Side-chain swaps in a minibinder against (5-formylfuran-3-yl)methyl phosphate synthase

The target is (5-formylfuran-3-yl)methyl phosphate synthase from Methanocaldococcus jannaschii.

Target sequence: MILLVSPIDVEEAKEAIAGGADIIDVKNPKEGSLGANFPWMIKAIREVTPKDLLVSATVGDVPYKPGTISLAAVGAAISGADYIKVGLYGVKNYYQAVELMKNVVRAVKDIDENKIVVAAGYADAYRVGAVEPLIVPKIARDAGCDVAMLDTAIKDGKTLFDFQSKEILAEFVDEAHSYGLKCALAGSIKKEHIPILKEIGTDIVGVRGAACKGGDRNNGRIDRELVKELKELCK

Starting binder sequence: MSPAEKDALREKLILEAERGYQPIRAELRKKIKATGDELEEEELIEEFIAKQDELYAIMESFR

Computed backbone of the complex, before any changes:
């Protein structure tokens, strides 16, 4: 299972790299759960990340604005991100989600067909009126995305497992794989969740708080020894 | 009822509504995946959207 770690700056990125993270995920928590960071921060993190490691960038908990979000996705791609992650926050249904993601896929793939486009839904979708979790794999497939993902929209100490059972998460994994997609699961993931996510066949696990000192995603800093522990559980 | 007790009741009712709609949505997802007919798929997707809209309207009525 691939370990994705979400630093907010270059120093945390160096810690995540030193700890053995497989994907370095550039976020800005000030702009939401999948909040976008600036092009120069994505570039700075790309520059300190070894060429054989992947950089992911989030482009927002997005409104239904296909043109605006396609431009944001291009910005992340040309700044050096390998993975472009879109949080399906402000789309109301399957049709809006597919239309938005089709435009993002076109915009990104026209730059470089090897870039990876991620459609991210939310395990707690009912809290924000987003598309339900188990339609996200079909949205991703029908839009031409490469990865279907779930995160949590609201960061209030509840985890992915507070909103979705192991059985439902296994259905999400199976659905994504039935379409030939990779799947990613995040949402305040704790160390004890990693074996469960591995058992159900998850391709990518995303963490931040579990990699931070004290388990505190807001006030703790990413620590290479915590990342190393998480990486060992992923193996 | 205290404000905290009212909030707990709202959360309970919202979760019960979500759980009540899970079998309906699961059945529609299975039909959508199984159909080989584009017009039938479109009709099933419209029904799936309508069920999500119905659920979210019920949840909003508890808030």
């Amino acid at each position: 299972m691939i370990l994705l770690v979400s630093p907010i700056d270059v120093e945390e990125a160096k810690e995540a790299i030193a700890g053995g993270a497989d994907i370095i995920d550039v976020k800005n928590p000030k702009e939401g759960s999948l909040g976008a960071n600036f092009p120069w921060m994505i570039k700075a993190i790309r520059e300190v990340t070894p060429k054989d490691l992947l950089v992911s960038a989030t482009v927002g908990d997005v409104p239904y604005k296909p043109g605006t979000i396609s431009l944001a996705a291009v910005g992340a791609a040309i700044s050096g991100a390998d993975y472009i992650k879109v949080g399906l926050y402000g789309v109301k249904n399957y049709y809006q989600a597919v239309e938005l993601m089709k435009n993002v896929v076109r915009a990104v793939k026209d730059i470089d067909e090897n870039k990876i486009v991620v459609a991210a839904g939310y395990a707690d979708a009912y809290r924000v009126g987003a598309v339900e979790p188990l339609i996200v794999p079909k949205i991703a497939r029908d839009a031409g995305c490469d990865v279907a993902m779930l995160d949590t929209a609201i960061k209030d100490g509840k985890t992915l497992f507070d909103f979705q059972s192991k059985e439902i998460l296994a259905e999400f994994v199976d659905e994504a794989h039935s379409y030939g997609l990779k799947c990613a699961l995040a949402g305040s993931i704790k160390k004890e969740h990693i074996p469960i996510l591995k058992e159900i066949g998850t391709d990518i696990v995303g963490v931040r708080g579990a990699a931070c000192k004290g388990g505190d995603r807001n006030n703790g800093r990413i620590d290479r020894e915590l990342v190393k522990e998480l990486k060992e559980l992923c193996k | 009822m205290s404000p905290a007790e009212k909030d707990a009741l709202r959360e309970k009712l919202i979760l019960e509504a979500e759980r009540g709609y899970q079998p309906i949505r699961a059945e529609l997802r299975k039909k959508i995946k199984a159909t080989g007919d584009e017009l039938e798929e479109e009709e099933l997707i419209e029904e799936f959207i309508a069920k999500q809209d119905e659920l979210y309207a019920i949840m909003e009525s508890f808030r």

All structures and outcomes here are computed predictions, not measurements.

Problem: Is I45S, in the starting binder's second helix, expected to enhance or reduce affinity?

Solution: It is expected to reduce it greatly. Binder I45 rests against target Y94 and Y95, and with serine there the binder cannot be placed reliably. A small polar side chain probably cannot replace the hydrophobic contact with those rings. The starting design remains the reference, the best design so far and the one each candidate is built on.

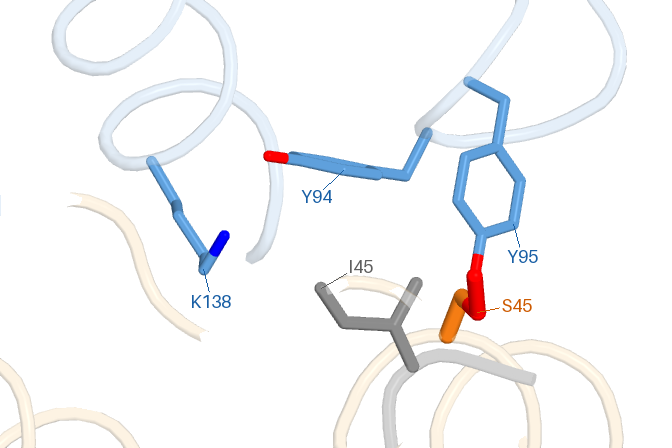
I45S near target Y94, Y95 and K138, with the old side chain gray, the new one orange and target residues blue. The close-ups each come from a single predicted structure, whose polar contacts are dashed; the text follows the consensus of the predictions, so the two can differ.

Problem: Is L15Y+R29W+E46L something I'd regret ordering, binding-wise?

Solution: Probably; predicted binding gets far worse. In the first helix, binder R29 forms a salt bridge with target E132. Tryptophan gives that up, spreading over target L134, I135, K138 and E175 and hydrogen-bonding to E171. Binder L46 settles against target Y95, while position 15 still only grazes target Y126. Added contact is evidently not enough, though no single swap can be blamed.

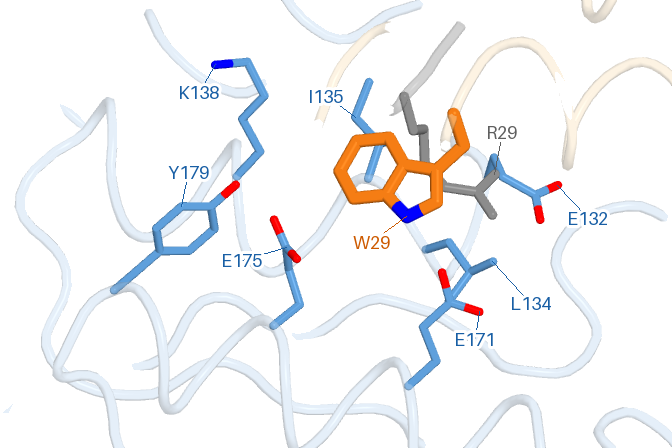
R29W among target E132, L134, I135, K138, E171 and E175.

Problem: Does E41L+Q52E+Y56H reduce the binder's predicted affinity?

Solution: Yes, sharply. Binder position 41 loses its salt bridge to target K138, and E52 puts a negative charge beside target E132. Binder H56 hydrogen-bonds to the backbone of target K92, G129 and A130 but lacks the tyrosine's contact with target Y126. The binder also shifts position. Trading an attraction for a repulsion may contribute to the loss.

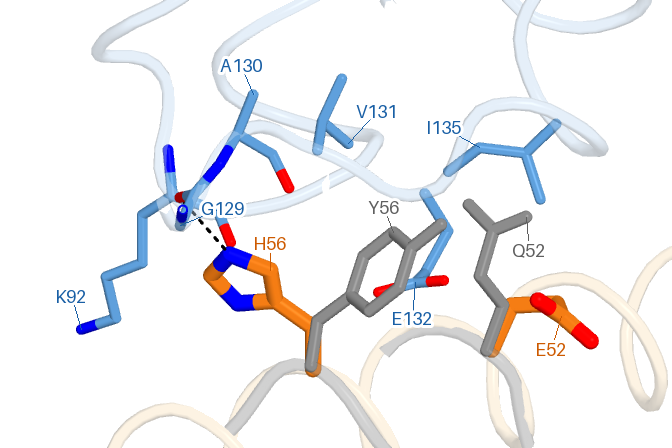
Y56H and Q52E near target K92, G129, A130 and E132, with the old binder laid onto the new pose.

Problem: Would you expect I14F+E41Y+Q52V to help this binder engage the target?

Solution: No, it is expected to hinder engagement severely. In the reference, binder I14 touches target Y126, binder E41 pairs with target K138, and binder Q52 skims target A130 to E132. The candidate has no dependable bound arrangement, so its contacts cannot tell us which swap hurts.

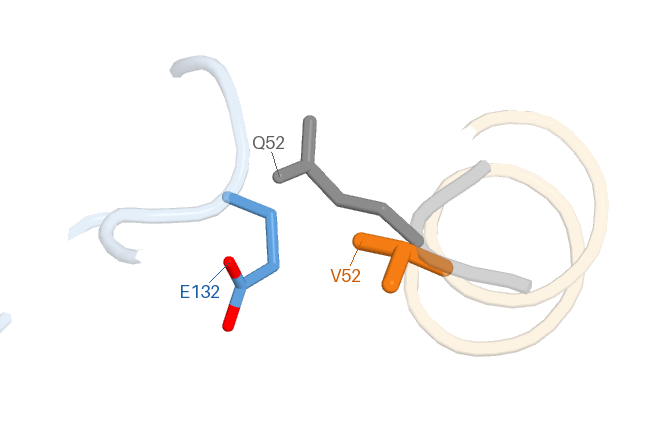
Q52V beside target E132, with the old binder laid onto the new pose.

Problem: What impact does E41D+E42W+I49Q have on binding strength?

Solution: Predicted strength falls steeply, and the binder's placement is again uncertain. Aspartate keeps the charge of binder E41 but has less reach toward target K138. Glutamine makes binder position 49 polar where isoleucine lay against target N93 and Y95, and W42 adds bulk where the binder only brushed Y95. Any of these could contribute.

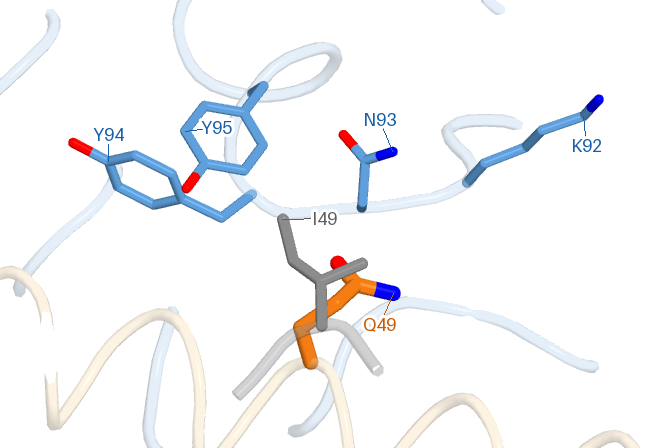
I49Q beside target K92, N93, Y94 and Y95.

Problem: True or false: relative to the reference, I14E+F48Y would favor binding.

Solution: True, as predicted by the computed ranking. Binder Y48 keeps the phenylalanine's contact with target E132 and I135 and adds a hydrogen bond to E132. Binder E14 lies against target Y126, as isoleucine did. A hydroxyl donating to an acidic residue is a plausible source of the gain, although the swaps are not tested separately. Both go into the new reference.

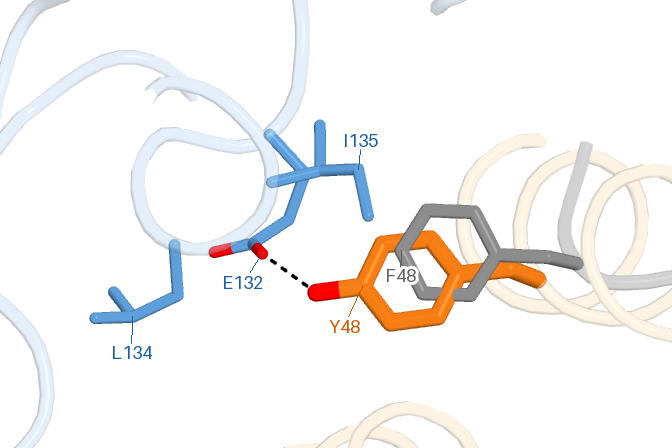
F48Y beside target E132, L134 and I135.

Problem: Is E18Y expected to be affinity-enhancing or affinity-reducing?

Solution: It is expected to be enhancing. Binder E18, on the first helix, touches target Y126 but holds its negative charge close to target E132. Tyrosine keeps the Y126 contact, leans on target Q164, and hydrogen-bonds to both E132 and Q164. This lone swap earns the credit, probably because it replaces a repulsion with hydrogen bonds. Y18 is carried forward in the reference.

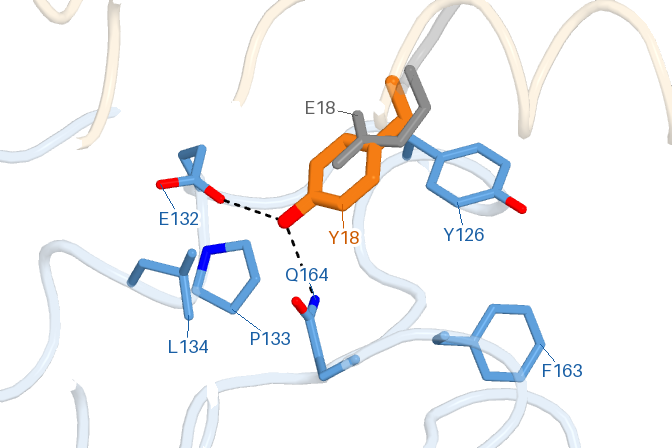
E18Y among target Y126, E132, F163 and Q164.

Problem: Would I regret ordering E11W+R29L+E42M, as far as binding goes?

Solution: Probably; modelled binding gets worse. Binder W11 exchanges a salt bridge with target K158 for contact with K158, D162 and F163. Binder L29 still meets target L134 but cannot pair with target E171 and E175, as arginine does in this reference. Binder position 42 stays at the fringe of target Y95. The hydrogen bond from binder Y18 to target E132 also disappears, so lost polar contacts may outweigh the new packing.

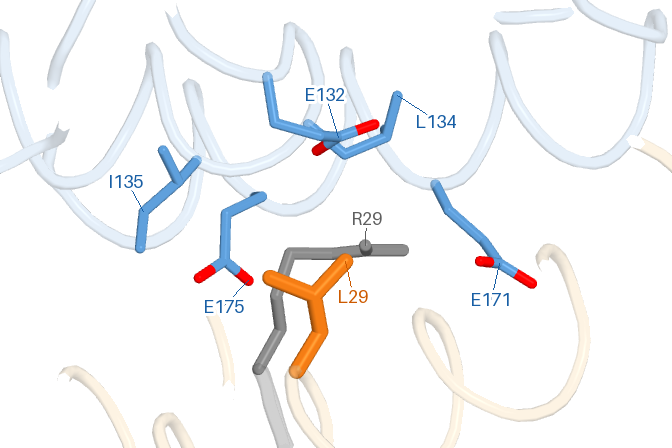
R29L near target L134, E171 and E175.

Problem: Does R29M+I45Y reduce the binder's affinity for the target?

Solution: Yes, predicted affinity drops a long way. Binder M29 lies along target L134, I135 and E175 without arginine's salt bridges. Binder Y45 leaves target Y94 and Y95 for I135 and K138. Together with I45S, this suggests that position 45 suits a medium-sized hydrophobic side chain, though the swap at 29 may share the blame.

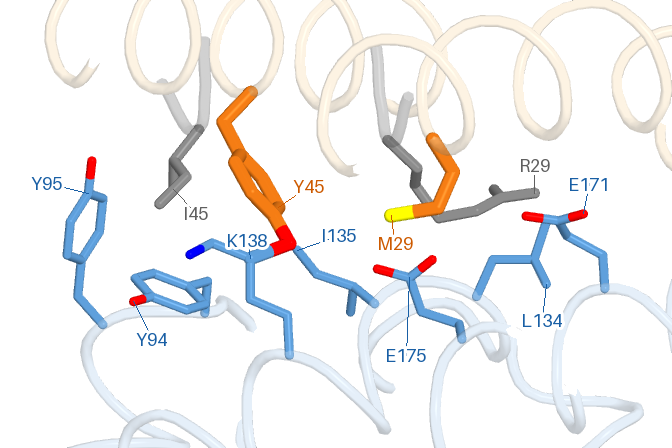
R29M and I45Y with target Y94, Y95, L134, I135, K138 and E175.

Problem: Would you expect Y18V+E42W to help the binder engage?

Solution: No, it is predicted to hinder engagement. Binder V18 retains contact with target Y126, but it is short and has no hydroxyl, and the hydrogen bonds to target E132 and Q164 go. Binder W42 and E46 gain hydrogen bonds to target Y95, apparently too little to make up for the tyrosine.

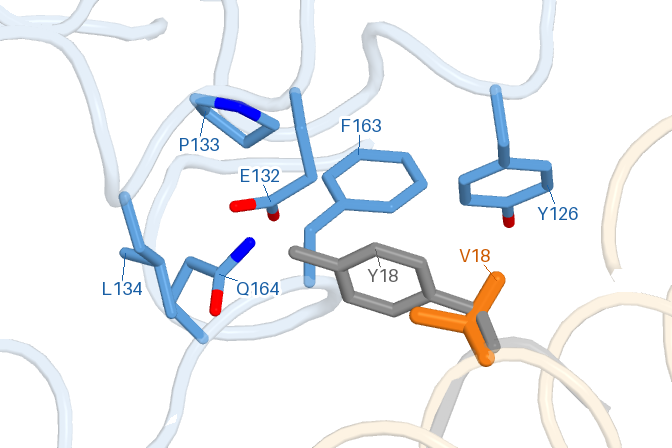
Y18V near target Y126, E132 and Q164.

Problem: How does L15V+R25N affect binding strength?

Solution: Computed strength is about the same, so the reference stands. Both side chains shorten: binder V15 draws back from target Y126, and binder N25 hardly reaches target E132, with which arginine formed a salt bridge. That bridge seems dispensable, perhaps because binder Y18 and Y48 also engage this glutamate.

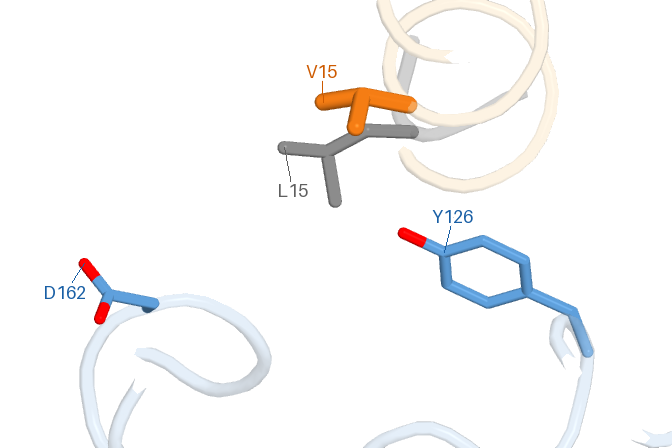
L15V near target Y126 and D162.

Problem: True or false: compared with the reference, E11Q+I49F+F62L would favor binding.

Solution: False; predicted binding is essentially unaffected, and the swaps are not kept. Binder Q11 turns the salt bridge with target K158 into a hydrogen bond. Binder F49 stays on target N93 and trades Y95 for Y94, V131 and I135, so there appears to be room for a larger hydrophobic group. Binder position 62 makes no lasting target contact with either side chain.

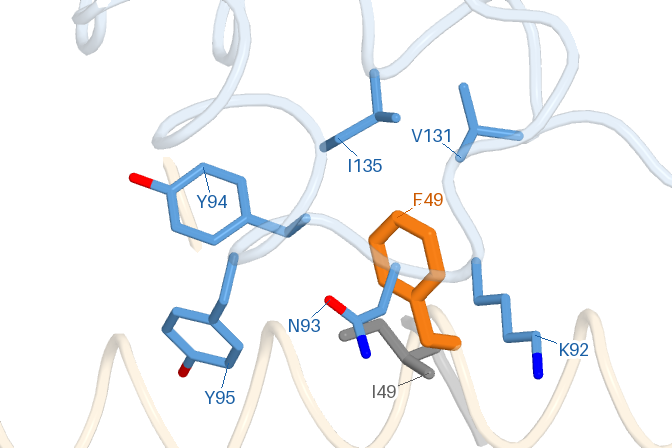
I49F among target N93, Y94, Y95, V131 and I135.

Problem: Should we expect I32Q to enhance affinity or reduce it?

Solution: A large reduction is expected. Binder I32, in the first helix, presses against target K138, whereas glutamine loses that contact and only grazes target I135. Lysine has a long hydrocarbon stem beneath its charge, and covering that stem with a nonpolar side chain may be what matters. Several other first-helix contacts change too, hinting that the isoleucine helps seat the helix.

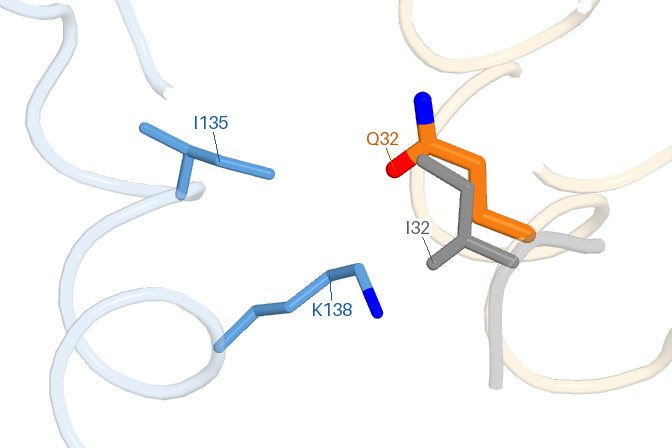
I32Q beside target I135 and K138.

Problem: Binding-wise, is E42V+Y48E an order I'd regret?

Solution: Probably; computed binding gets much worse. Binder position 48 loses its ring contact with target E132 and I135 and its hydrogen bond to E132, leaving an acid that scarcely meets either. Binder position 42 remains marginal to target Y95. Y48E is the likelier culprit, since glutamate is a poor partner for a patch that is part acidic and part hydrophobic.

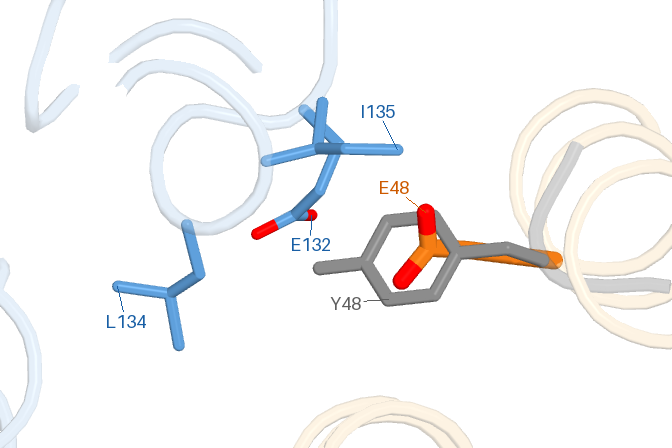
Y48E beside target E132, L134 and I135.

Problem: Does K33A+E46I lower affinity for the target?

Solution: No, predicted affinity stays about where it is, and so does the reference. Alanine removes binder K33's hydrogen bond to target S178 and most of its contact with Y179. Binder I46 sits against target Y95, as glutamate did. Binder R29 also loses its salt bridges to target E171 and E175, so these polar links do not look essential.

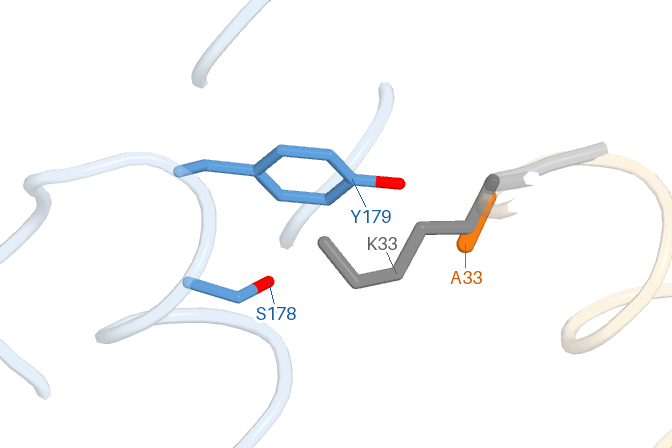
K33A near target S178 and Y179.

Problem: Would you expect A26R+L39E+I49F to improve engagement?

Solution: No, modelled engagement seems unaffected, and the reference is retained. Unlike alanine, binder R26 reaches the target, touching I168 and pairing with E171. Binder position 39 stays out of contact. Binder F49 again swaps target Y95 for Y94, V131 and I135, while binder I45 and E46 lose hold of target Y95. The gains and losses may cancel, or each may be small.

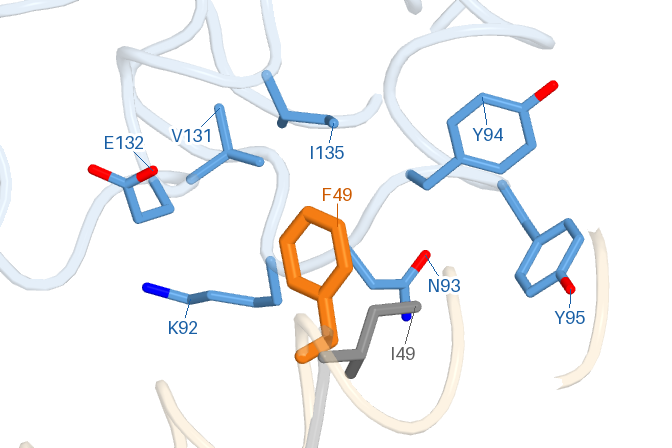
I49F with target N93, Y94, Y95, V131 and I135.

Problem: What is the impact of E11Q+R25F+M59V on binding strength?

Solution: Predicted strength increases, and this candidate becomes the reference. Binder F25 lies against target E132 without arginine's salt bridge, binder Q11 gives up the bridge to target K158, and binder V59 keeps methionine's contact with target Y126. Elsewhere, target E132 gains packing from binder Y18 and a salt bridge from binder R29, and binder R63 hydrogen-bonds to the backbone of target R127. A better fit around E132 is possible, but the contacts do not single out a cause.

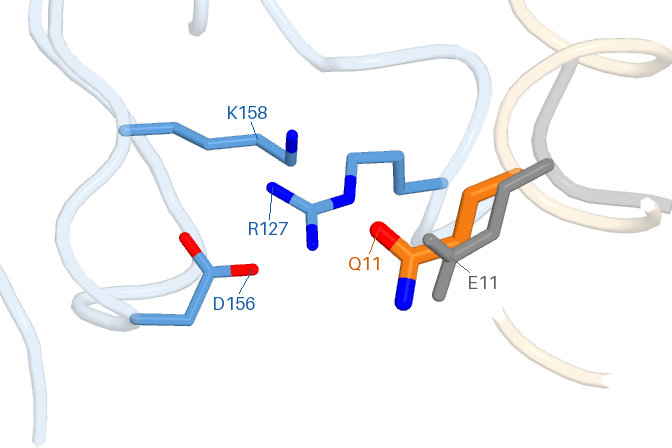
E11Q near target R127, D156 and K158.

Problem: True or false: relative to the reference, A17L+R19K would favor binding.

Solution: False; binding is predicted to be about the same, and neither swap is kept. Binder position 17 has no persistent target contact before or after. Binder K19 loses arginine's hydrogen bond to the backbone of target D162 and merely brushes D162 and F163, which suggests that this bond contributes little.

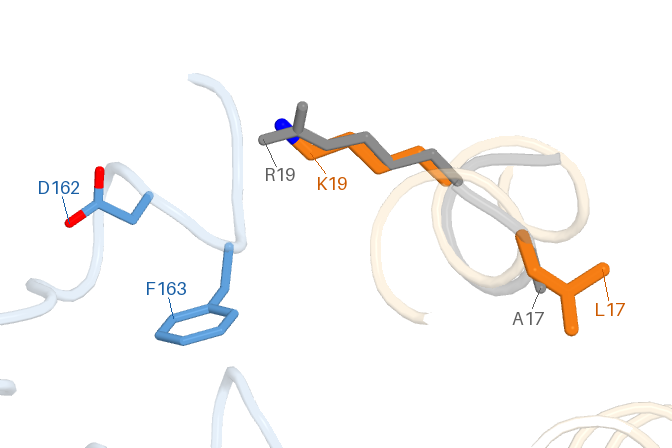
R19K and A17L with target D162 and F163.

The best design overall is the start plus E11Q+I14E+E18Y+R25F+F48Y+M59V. It is predicted to bind far better than the start, with a confidently modelled interface.

Final binder sequence: MSPAEKDALRQKLELEAYRGYQPIFAELRKKIKATGDELEEEELIEEYIAKQDELYAIVESFR

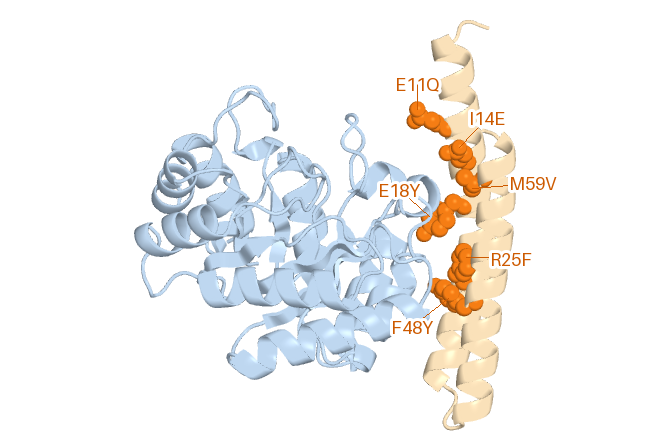
The whole final complex, with the target pale blue, the binder pale orange and side chains that differ from the start as orange spheres.

The predictions favor a binder that surrounds target E132 with uncharged rings and hydrogen-bond donors. Tyrosine at binder position 18 has the clearest support, linking target Y126, E132 and Q164. Binder Y48 and F25 fit the same pattern, though each arrives with other swaps. The predictions also favor isoleucine at binder position 32, against target K138, and at binder position 45, against target Y94 and Y95. Binder position 49 accepts isoleucine or phenylalanine.

Binder R29, E41, Q52 and Y56 are worth keeping on weaker evidence, since every candidate that changes them ranks lower but also carries other swaps. Binder positions 15, 19 and 33 tolerate shorter side chains. The predictions disfavor small or polar replacements for the isoleucines at 32 and 45, and acids facing target E132 from binder positions 18, 48 or 52. Extra contacts elsewhere do not reliably improve predicted binding.